# Side-chain replacements in a minibinder against lysozyme

This site on lysozyme posed a mixed chemical problem: its helices and loops set aliphatic and aromatic side chains beside charged ones. A binder had to cover the greasy surface while leaving polar groups with a partner or access to water.

Target sequence: MGYFRNDKYYPYNDTEGFLTVGFGHKVLPNENFNNGITEIEALRLLDKDIAIAESQLSKLNLTIPKDWQDFMIIMIFQLGLSGTMKFKKMIQALRDANYTEAIKQAKDSLWYRQTPNRVNAMIAQLTNK

Starting 70-residue minibinder: QLIRPLLRPGDREFLEAKLAEYREEARRALAARDGDDDDDEEEEEELEEAEQEAIPDATTPLLLRVLRRR

This is the structural model for those sequences.
């Protein structure tokens, strides 16, 4: 809930040049948020985006503990399914229940170098290391 | 477990605390750059830009909190 008349979120280009709004929603070609959105609307977009990421994780058919399921959902939200699937060694390590290796592979990446705060926070919440 | 449509009470306070944390880190980083940027108006613009860039960083710990609860 905003008490300021201009407390709205407007689209911006992220560091990779993707048009983004709110809490990390990548704007689709058929969407227009140029007039701004409220925080409630931004949170609803986030909720929807996380539901999509959760569905996409199920398509990978990974049998992994809950902490890693949450890690993967957030990773897919940040990178998309396609970007996440490029992490072949990390995903194979997860299939092998080799969590030390999975963490190593997550850090061996442009993702980690460009957004270390996010990846470190995700790793810190893991209990299976 | 399915993702709920809206955040629960307390989640917004958590998010605001994380945004404040990242904003304070940005203020500290700008102060460490000193020497060339002493203009308070430019510093405020840079802080607003850093606050905008911190939003996706703060979203991650929020999501970890929300998903862990489920």
């Amino acid at each position: 809930m905003g008490y300021f008349r201009n407390d709205k979120y407007y689209p911006y280009n992220d560091t990779e040049g993707f048009l983004t709004v709110g809490f990390g929603h990548k704007v689709l070609p058929n969407e227009n948020f140029n007039n701004g959105i409220t925080e409630i609307e931004a949170l609803r977009l986030l909720d929807k985006d996380i539901a999509i990421a959760e569905s996409q994780l199920s398509k990978l058919n990974l049998t992994i503990p809950k902490d890693w399921q949450d890690f993967m959902i957030i990773m897919i939200f940040q990178l998309g399914l396609s970007g996440t699937m490029k992490f072949k060694k990390m995903i194979q390590a997860l299939r092998d229940a080799n969590y030390t290796e999975a963490i190593k592979q997550a850090k061996d990446s442009l993702w980690y170098r460009q957004t270390p705060n996010r990846v470190n926070a995700m790793i810190a919440q893991l209990t299976n290391k | 477990q399915l993702i709920r449509p809206l955040l629960r009470p307390g989640d917004r306070e958590f998010l605001e605390a994380k945004l404040a944390e990242y904003r304070e880190e940005a203020r500290r980083a700008l102060a460490a750059r000193d020497g060339d940027d002493d203009d308070d108006e430019e510093e405020e613009e840079e802080l607003e830009e850093a606050e905008q860039e911190a939003i996706p960083d703060a979203t991650t710990p929020l999501l970890l909190r929300v998903l862990r609860r489920r």

All structures and binding outcomes here were computed, and none was measured. Each variant was made from the baseline, the best design up to that point, and compared with it.

1. The P56M variant was predicted to bind more strongly than the baseline. In the binder's second helix, Pro56 had rested against target Arg118. Methionine kept that contact and also reached target Phe23, Gly24 and Phe77. A long, flexible side chain probably filled this aromatic patch better, and removing proline may also have steadied the helix. P56M was carried forward.

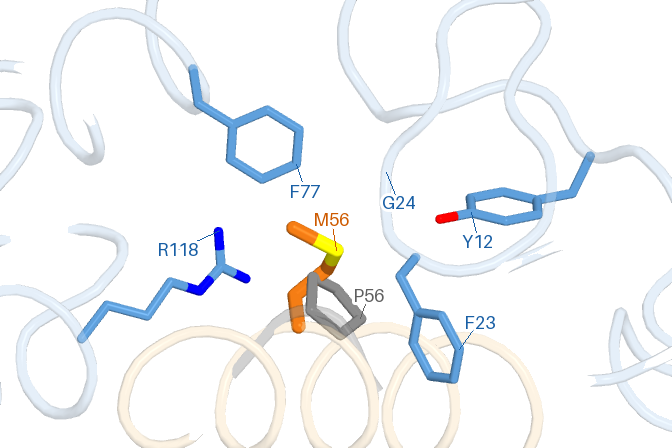
P56M, with the old side chain in gray, the new one in orange, and target residues including Phe23, Phe77 and Arg118 in blue. Throughout, dashed lines are the polar contacts of just the one model drawn; the text goes by what most predictions agree on, which may be fewer bonds.

2. With R4E+Q52I+T60V, binding was expected to stay level. Binder loop position 4 only grazed target Asp47 either way. In the second helix, Ile52 lay against target Tyr3 and Tyr12 as glutamine had, while Val60 exchanged threonine's hydrogen bond to target Gln78 for contact with target Ile74. Binder Arg70 lost its salt bridge to target Asp47. Gains and losses may have cancelled, and the baseline stood.

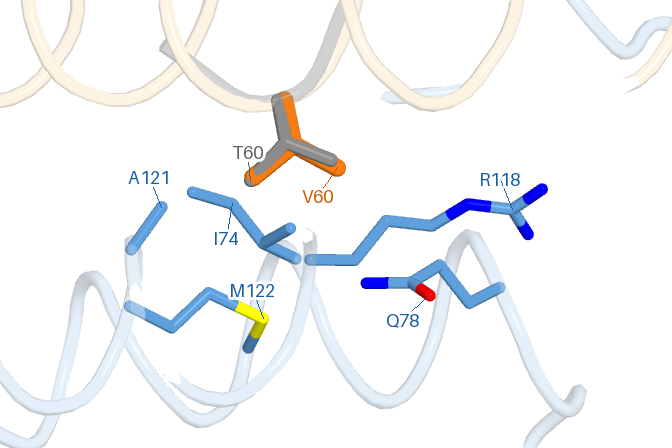
T60V beside target Ile74, Gln78, Arg118 and Met122.

3. R12F+E49I+Q52W seemed to hurt predicted binding and was dropped. In the binder's first helix, Phe12 met target Ile40 and Leu43 but gave up arginine's salt bridge to target Glu39. Binder Ile49 found no lasting partner, and Trp52 added target Asp14 to its tyrosine contacts. The lost charge pair or the added bulk could have been responsible, but neither was isolated.

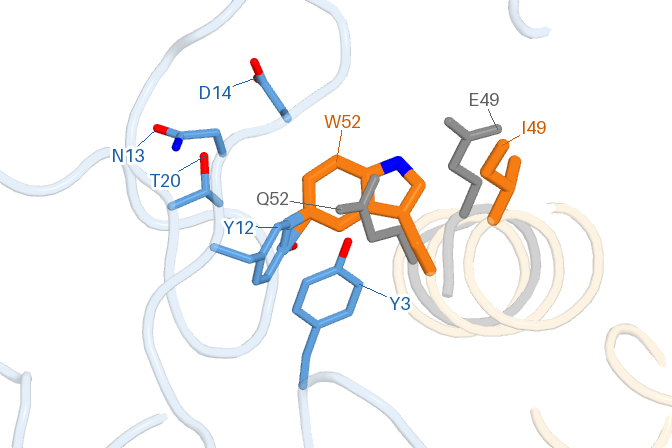
Q52W and E49I with target Tyr3, Tyr12 and Asp14.

4. The modelled effect of I55M+P61E on binding was an improvement. Both positions lay in the binder's second helix. Ile55 had touched target Tyr9 and Phe23, whereas methionine touched target Met1 and Phe23. Binder Pro61 had lacked a consistent partner, whereas glutamate met target Ala121. Better packing or relief from a helix-straining proline may have helped, and both replacements entered the baseline.

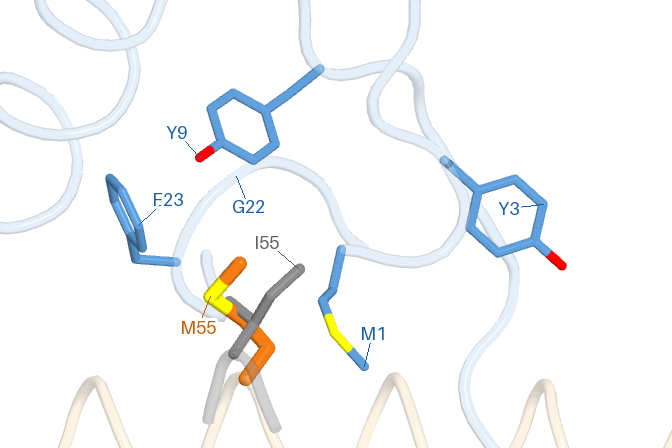
I55M among target Met1, Tyr3, Tyr9 and Phe23.

5. The L63I variant was predicted to bind on par with the baseline. Either isomer, projecting from the second helix, nestled among target Leu46, Ile50, Ile74 and Phe77. This hydrophobic pocket apparently tolerated different branching at the same volume. Leucine stayed.

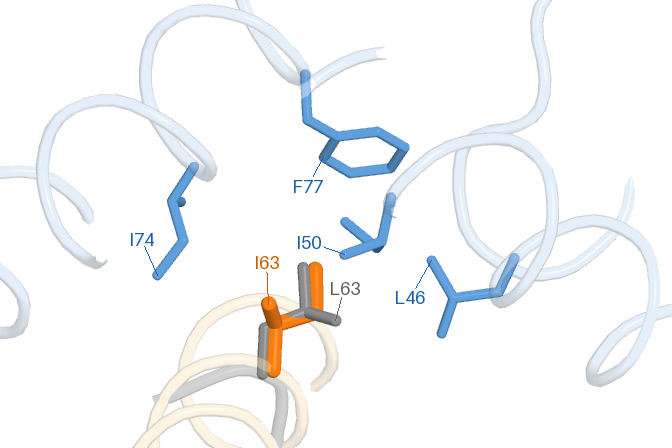
L63I among target Leu46, Ile50, Ile74 and Phe77.

6. With T60M, binding was expected to decrease. Methionine lay against target Arg118, Ala121 and Met122 and lost the hydrogen bond to target Gln78. Binder Met56 also left target Phe77, and binder Tyr22 and Asp57 lost contacts with target Asn117. Valine had given up the same Gln78 bond without evident cost in variant 2, so size was the likelier problem. Threonine stayed.

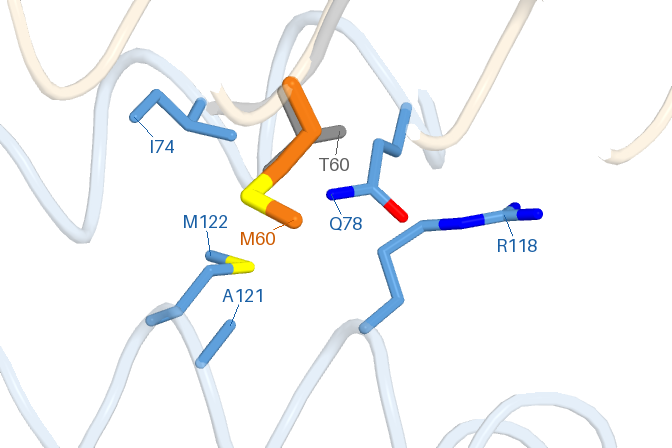
T60M with target Gln78, Arg118, Ala121 and Met122.

7. Q52N seemed not to matter for predicted binding. Binder Gln52 had leaned on target Tyr12, and the shorter asparagine touched target Tyr3 as well. Exchanging one polar amide for another probably changed little against these rings, and the replacement was not kept.

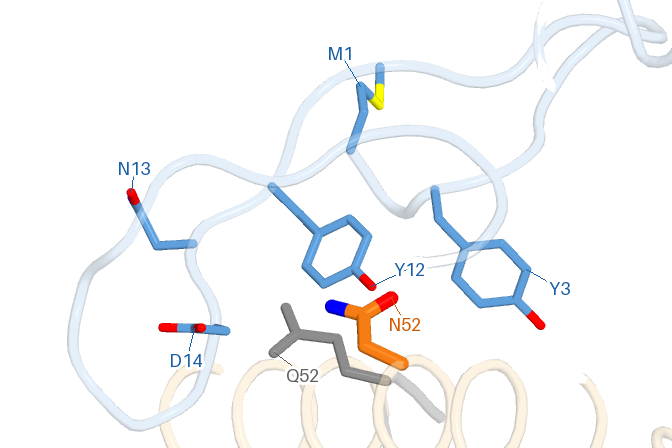
Q52N near target Tyr3, Tyr12 and Asp14.

8. Judged against the baseline, L7F+R12Q+Q52I improved computed binding. In the binder's opening loop, Leu7 had touched target Leu43, and phenylalanine extended that coverage to Leu46 and Asp47. Binder Gln12 replaced the salt bridge to target Glu39 with a hydrogen bond and also met target Leu43. Binder Ile52 spanned target Tyr3 and Tyr12. Broader nonpolar coverage was a plausible cause, although no single replacement could be credited. All three were carried forward.

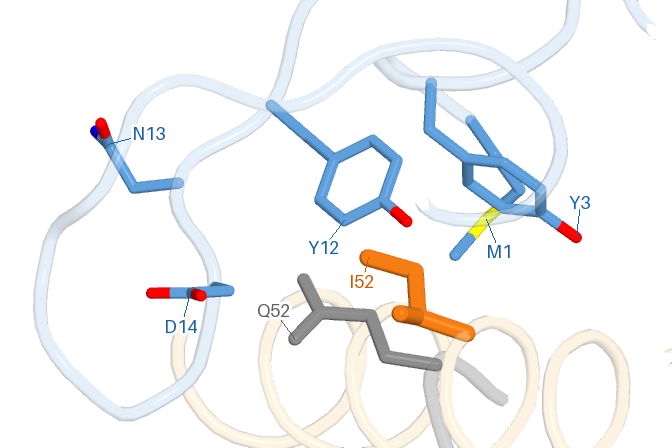
Q52I near target Met1, Tyr3 and Tyr12.

9. The L6M variant was predicted to match the baseline in binding. At this binder loop position, leucine and methionine both lay against target Asp47 and Ile50. The more flexible chain found no new partner, and leucine remained.

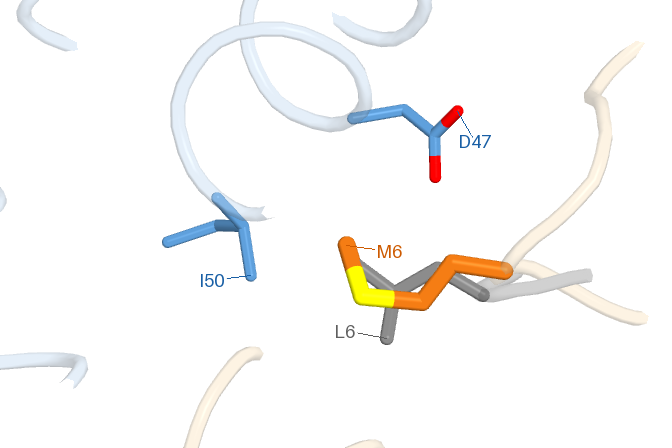
L6M beside target Asp47 and Ile50.

10. With T60V alone, binding was expected to hold steady. Valine, nearly threonine's shape, could not hydrogen-bond to target Gln78 but rested against it and target Ile74. Binder Met56 shifted from target Phe23 and Gly24 toward Arg118. Compact shape apparently mattered more at position 60 than the hydroxyl did. The baseline was unchanged.

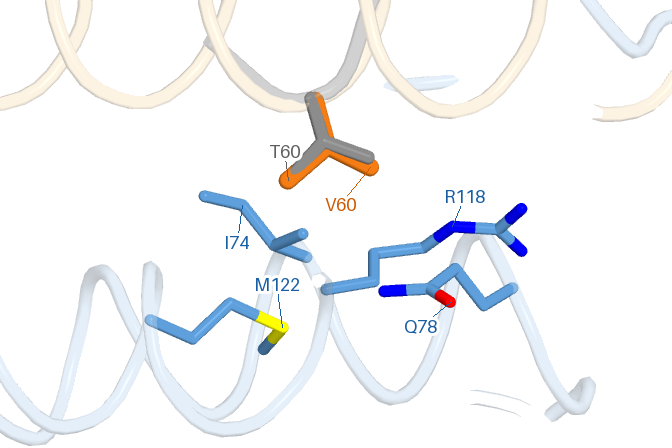
T60V among target Ile74, Gln78, Arg118 and Met122.

11. L2K+R23L+L47P appeared to make no difference to modelled binding and was set aside. In the binder's opening loop, Lys2 lost leucine's faint contact with target Ile40. In its first helix, Leu23 traded arginine's hydrogen bond to target Tyr3 for contact with target Met1. In its second, position 47 moved from target Met1 to Tyr3 and Tyr12, while binder Glu48 and Glu51 let go of Tyr3. These exchanges may have balanced out.

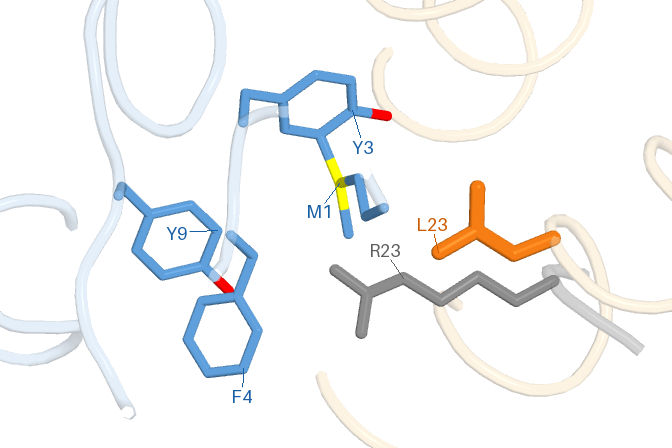
R23L with target Met1, Tyr3, Phe4 and Tyr9.

12. The predicted effect of E16R on binding was neutral. Glu16, in the binder's first helix, had sat close to the like charge of target Glu39, and arginine formed a salt bridge there. The contacts did not explain why this brought no gain, though water can screen exposed charges. Glutamate stayed.

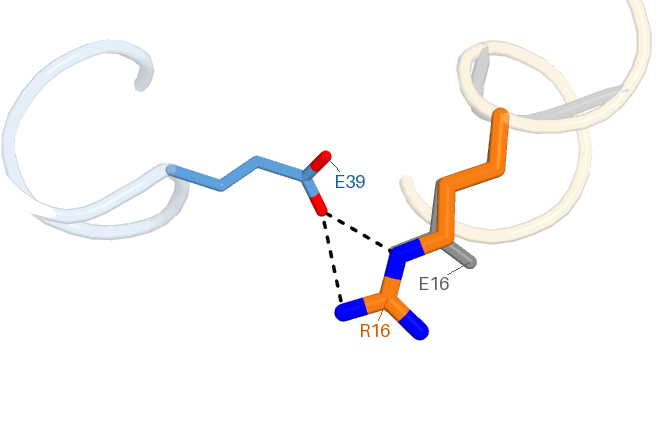
E16R beside target Glu39.

13. The E16R+D38E+T60V variant was predicted to bind about as well as the baseline. Binder Arg16 again paired with target Glu39, and binder Val60 again gained target Ile74 while losing the hydrogen bond to Gln78. Binder loop position 38 had no stable partner with either acid. Combining the replacements revealed no hidden benefit, and none was kept.

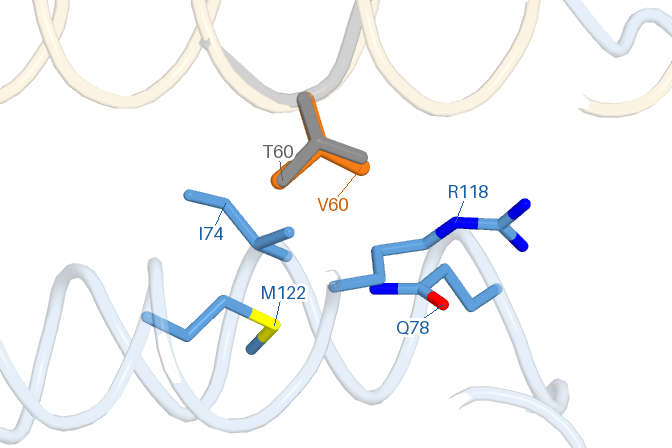
T60V with target Ile74, Gln78, Arg118 and Met122.

14. With E53S+T60V, binding was expected to remain level. In the binder's second helix, Ser53 replaced glutamate's salt bridge to target Arg118 with a hydrogen bond, and the backbone hydrogen bond persisted. Binder Val60 behaved as in variant 10. A neutral polar partner seemed adequate at position 53, and the baseline stood.

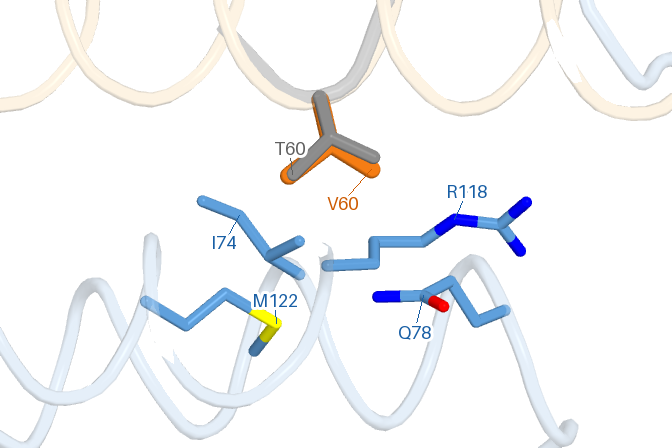
T60V near target Ile74, Gln78, Arg118 and Met122.

15. M56F+L62D seemed to hurt predicted binding severely and was discarded. Binder Phe56 kept target Phe23 and Gly24 but met Arg118 in place of Phe77. Further along the helix, Leu62 had brushed target Leu43 and Leu46, whereas aspartate held no contact. The whole binder shifted, and its Gln12 lost the hydrogen bond to target Glu39. A rigid ring may have fitted poorly, or a charge may have been unwelcome beside the leucines. The variant could not separate these explanations.

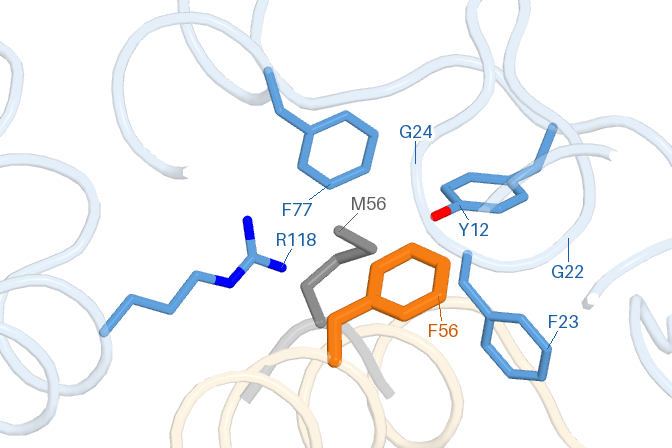
M56F among target Phe23, Gly24, Phe77 and Arg118.

16. The computed effect of E51L+T60V on binding was neutral. Leu51, in the binder's second helix, stayed against target Met1 and Tyr3 without glutamate's hydrogen bond to the tyrosine, and binder Arg23 lost its bond there too. Binder Val60 again met target Ile74. Nonpolar contact may have compensated for the lost bonds. Neither replacement was retained.

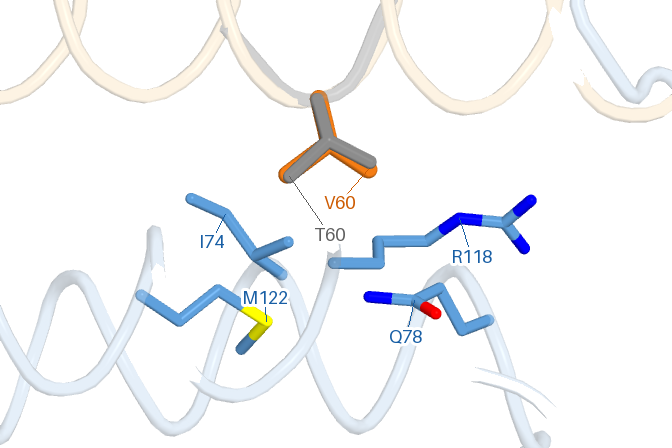
T60V alongside target Ile74, Gln78, Arg118 and Met122.

17. The R68S variant was predicted to bind much like the baseline. Near the end of the binder's second helix, Arg68 had hydrogen-bonded to target Gln125, whereas serine only skimmed target Lys66, Asp70 and Gln125. That bond apparently contributed little, and arginine stayed.

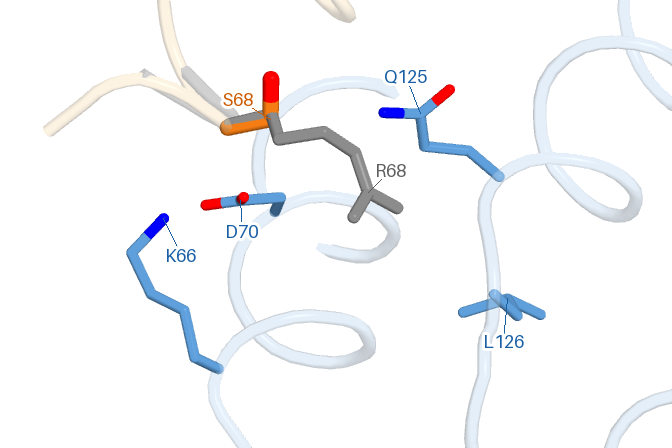
R68S near target Lys66, Asp70 and Gln125.

The best design was variant 8, carrying L7F+R12Q+Q52I+I55M+P56M+P61E. It was predicted to bind far better than the starting design, and its interface was modelled with confidence.

Final sequence: QLIRPLFRPGDQEFLEAKLAEYREEARRALAARDGDDDDDEEEEEELEEAEIEAMMDATTELLLRVLRRR

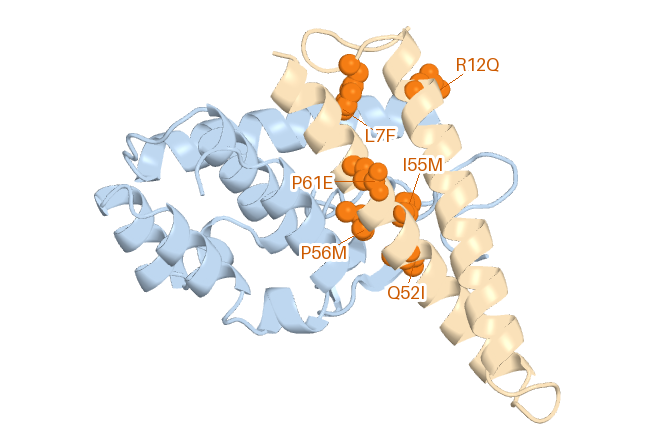
The final complex, with the target in pale blue, the binder in pale orange and side chains that differ from the start as orange spheres.

Overall, the predictions favored a largely nonpolar face on the binder's second helix. This meant flexible methionine at 56 against target Phe23 and Phe77, compact threonine or valine at 60 beside target Gln78, and leucine or isoleucine at 63 in the hydrophobic pocket. Binder Leu64 and Leu67 extended this face over target Ile74 but were never varied.

As parts of combined replacements, the predictions also favored binder Met55 and Ile52 against the target's tyrosines, Phe7 over the target's leucines, and glutamate in place of proline at 61. Glutamine at binder position 12 preserved a polar partner for target Glu39. Adding or removing individual polar links at binder positions 16, 60 and 68 made little computed difference.

The predictions disfavored the longer methionine at binder position 60, the combination that put large aromatics at 12 and 52, and above all phenylalanine at 56 together with aspartate at 62.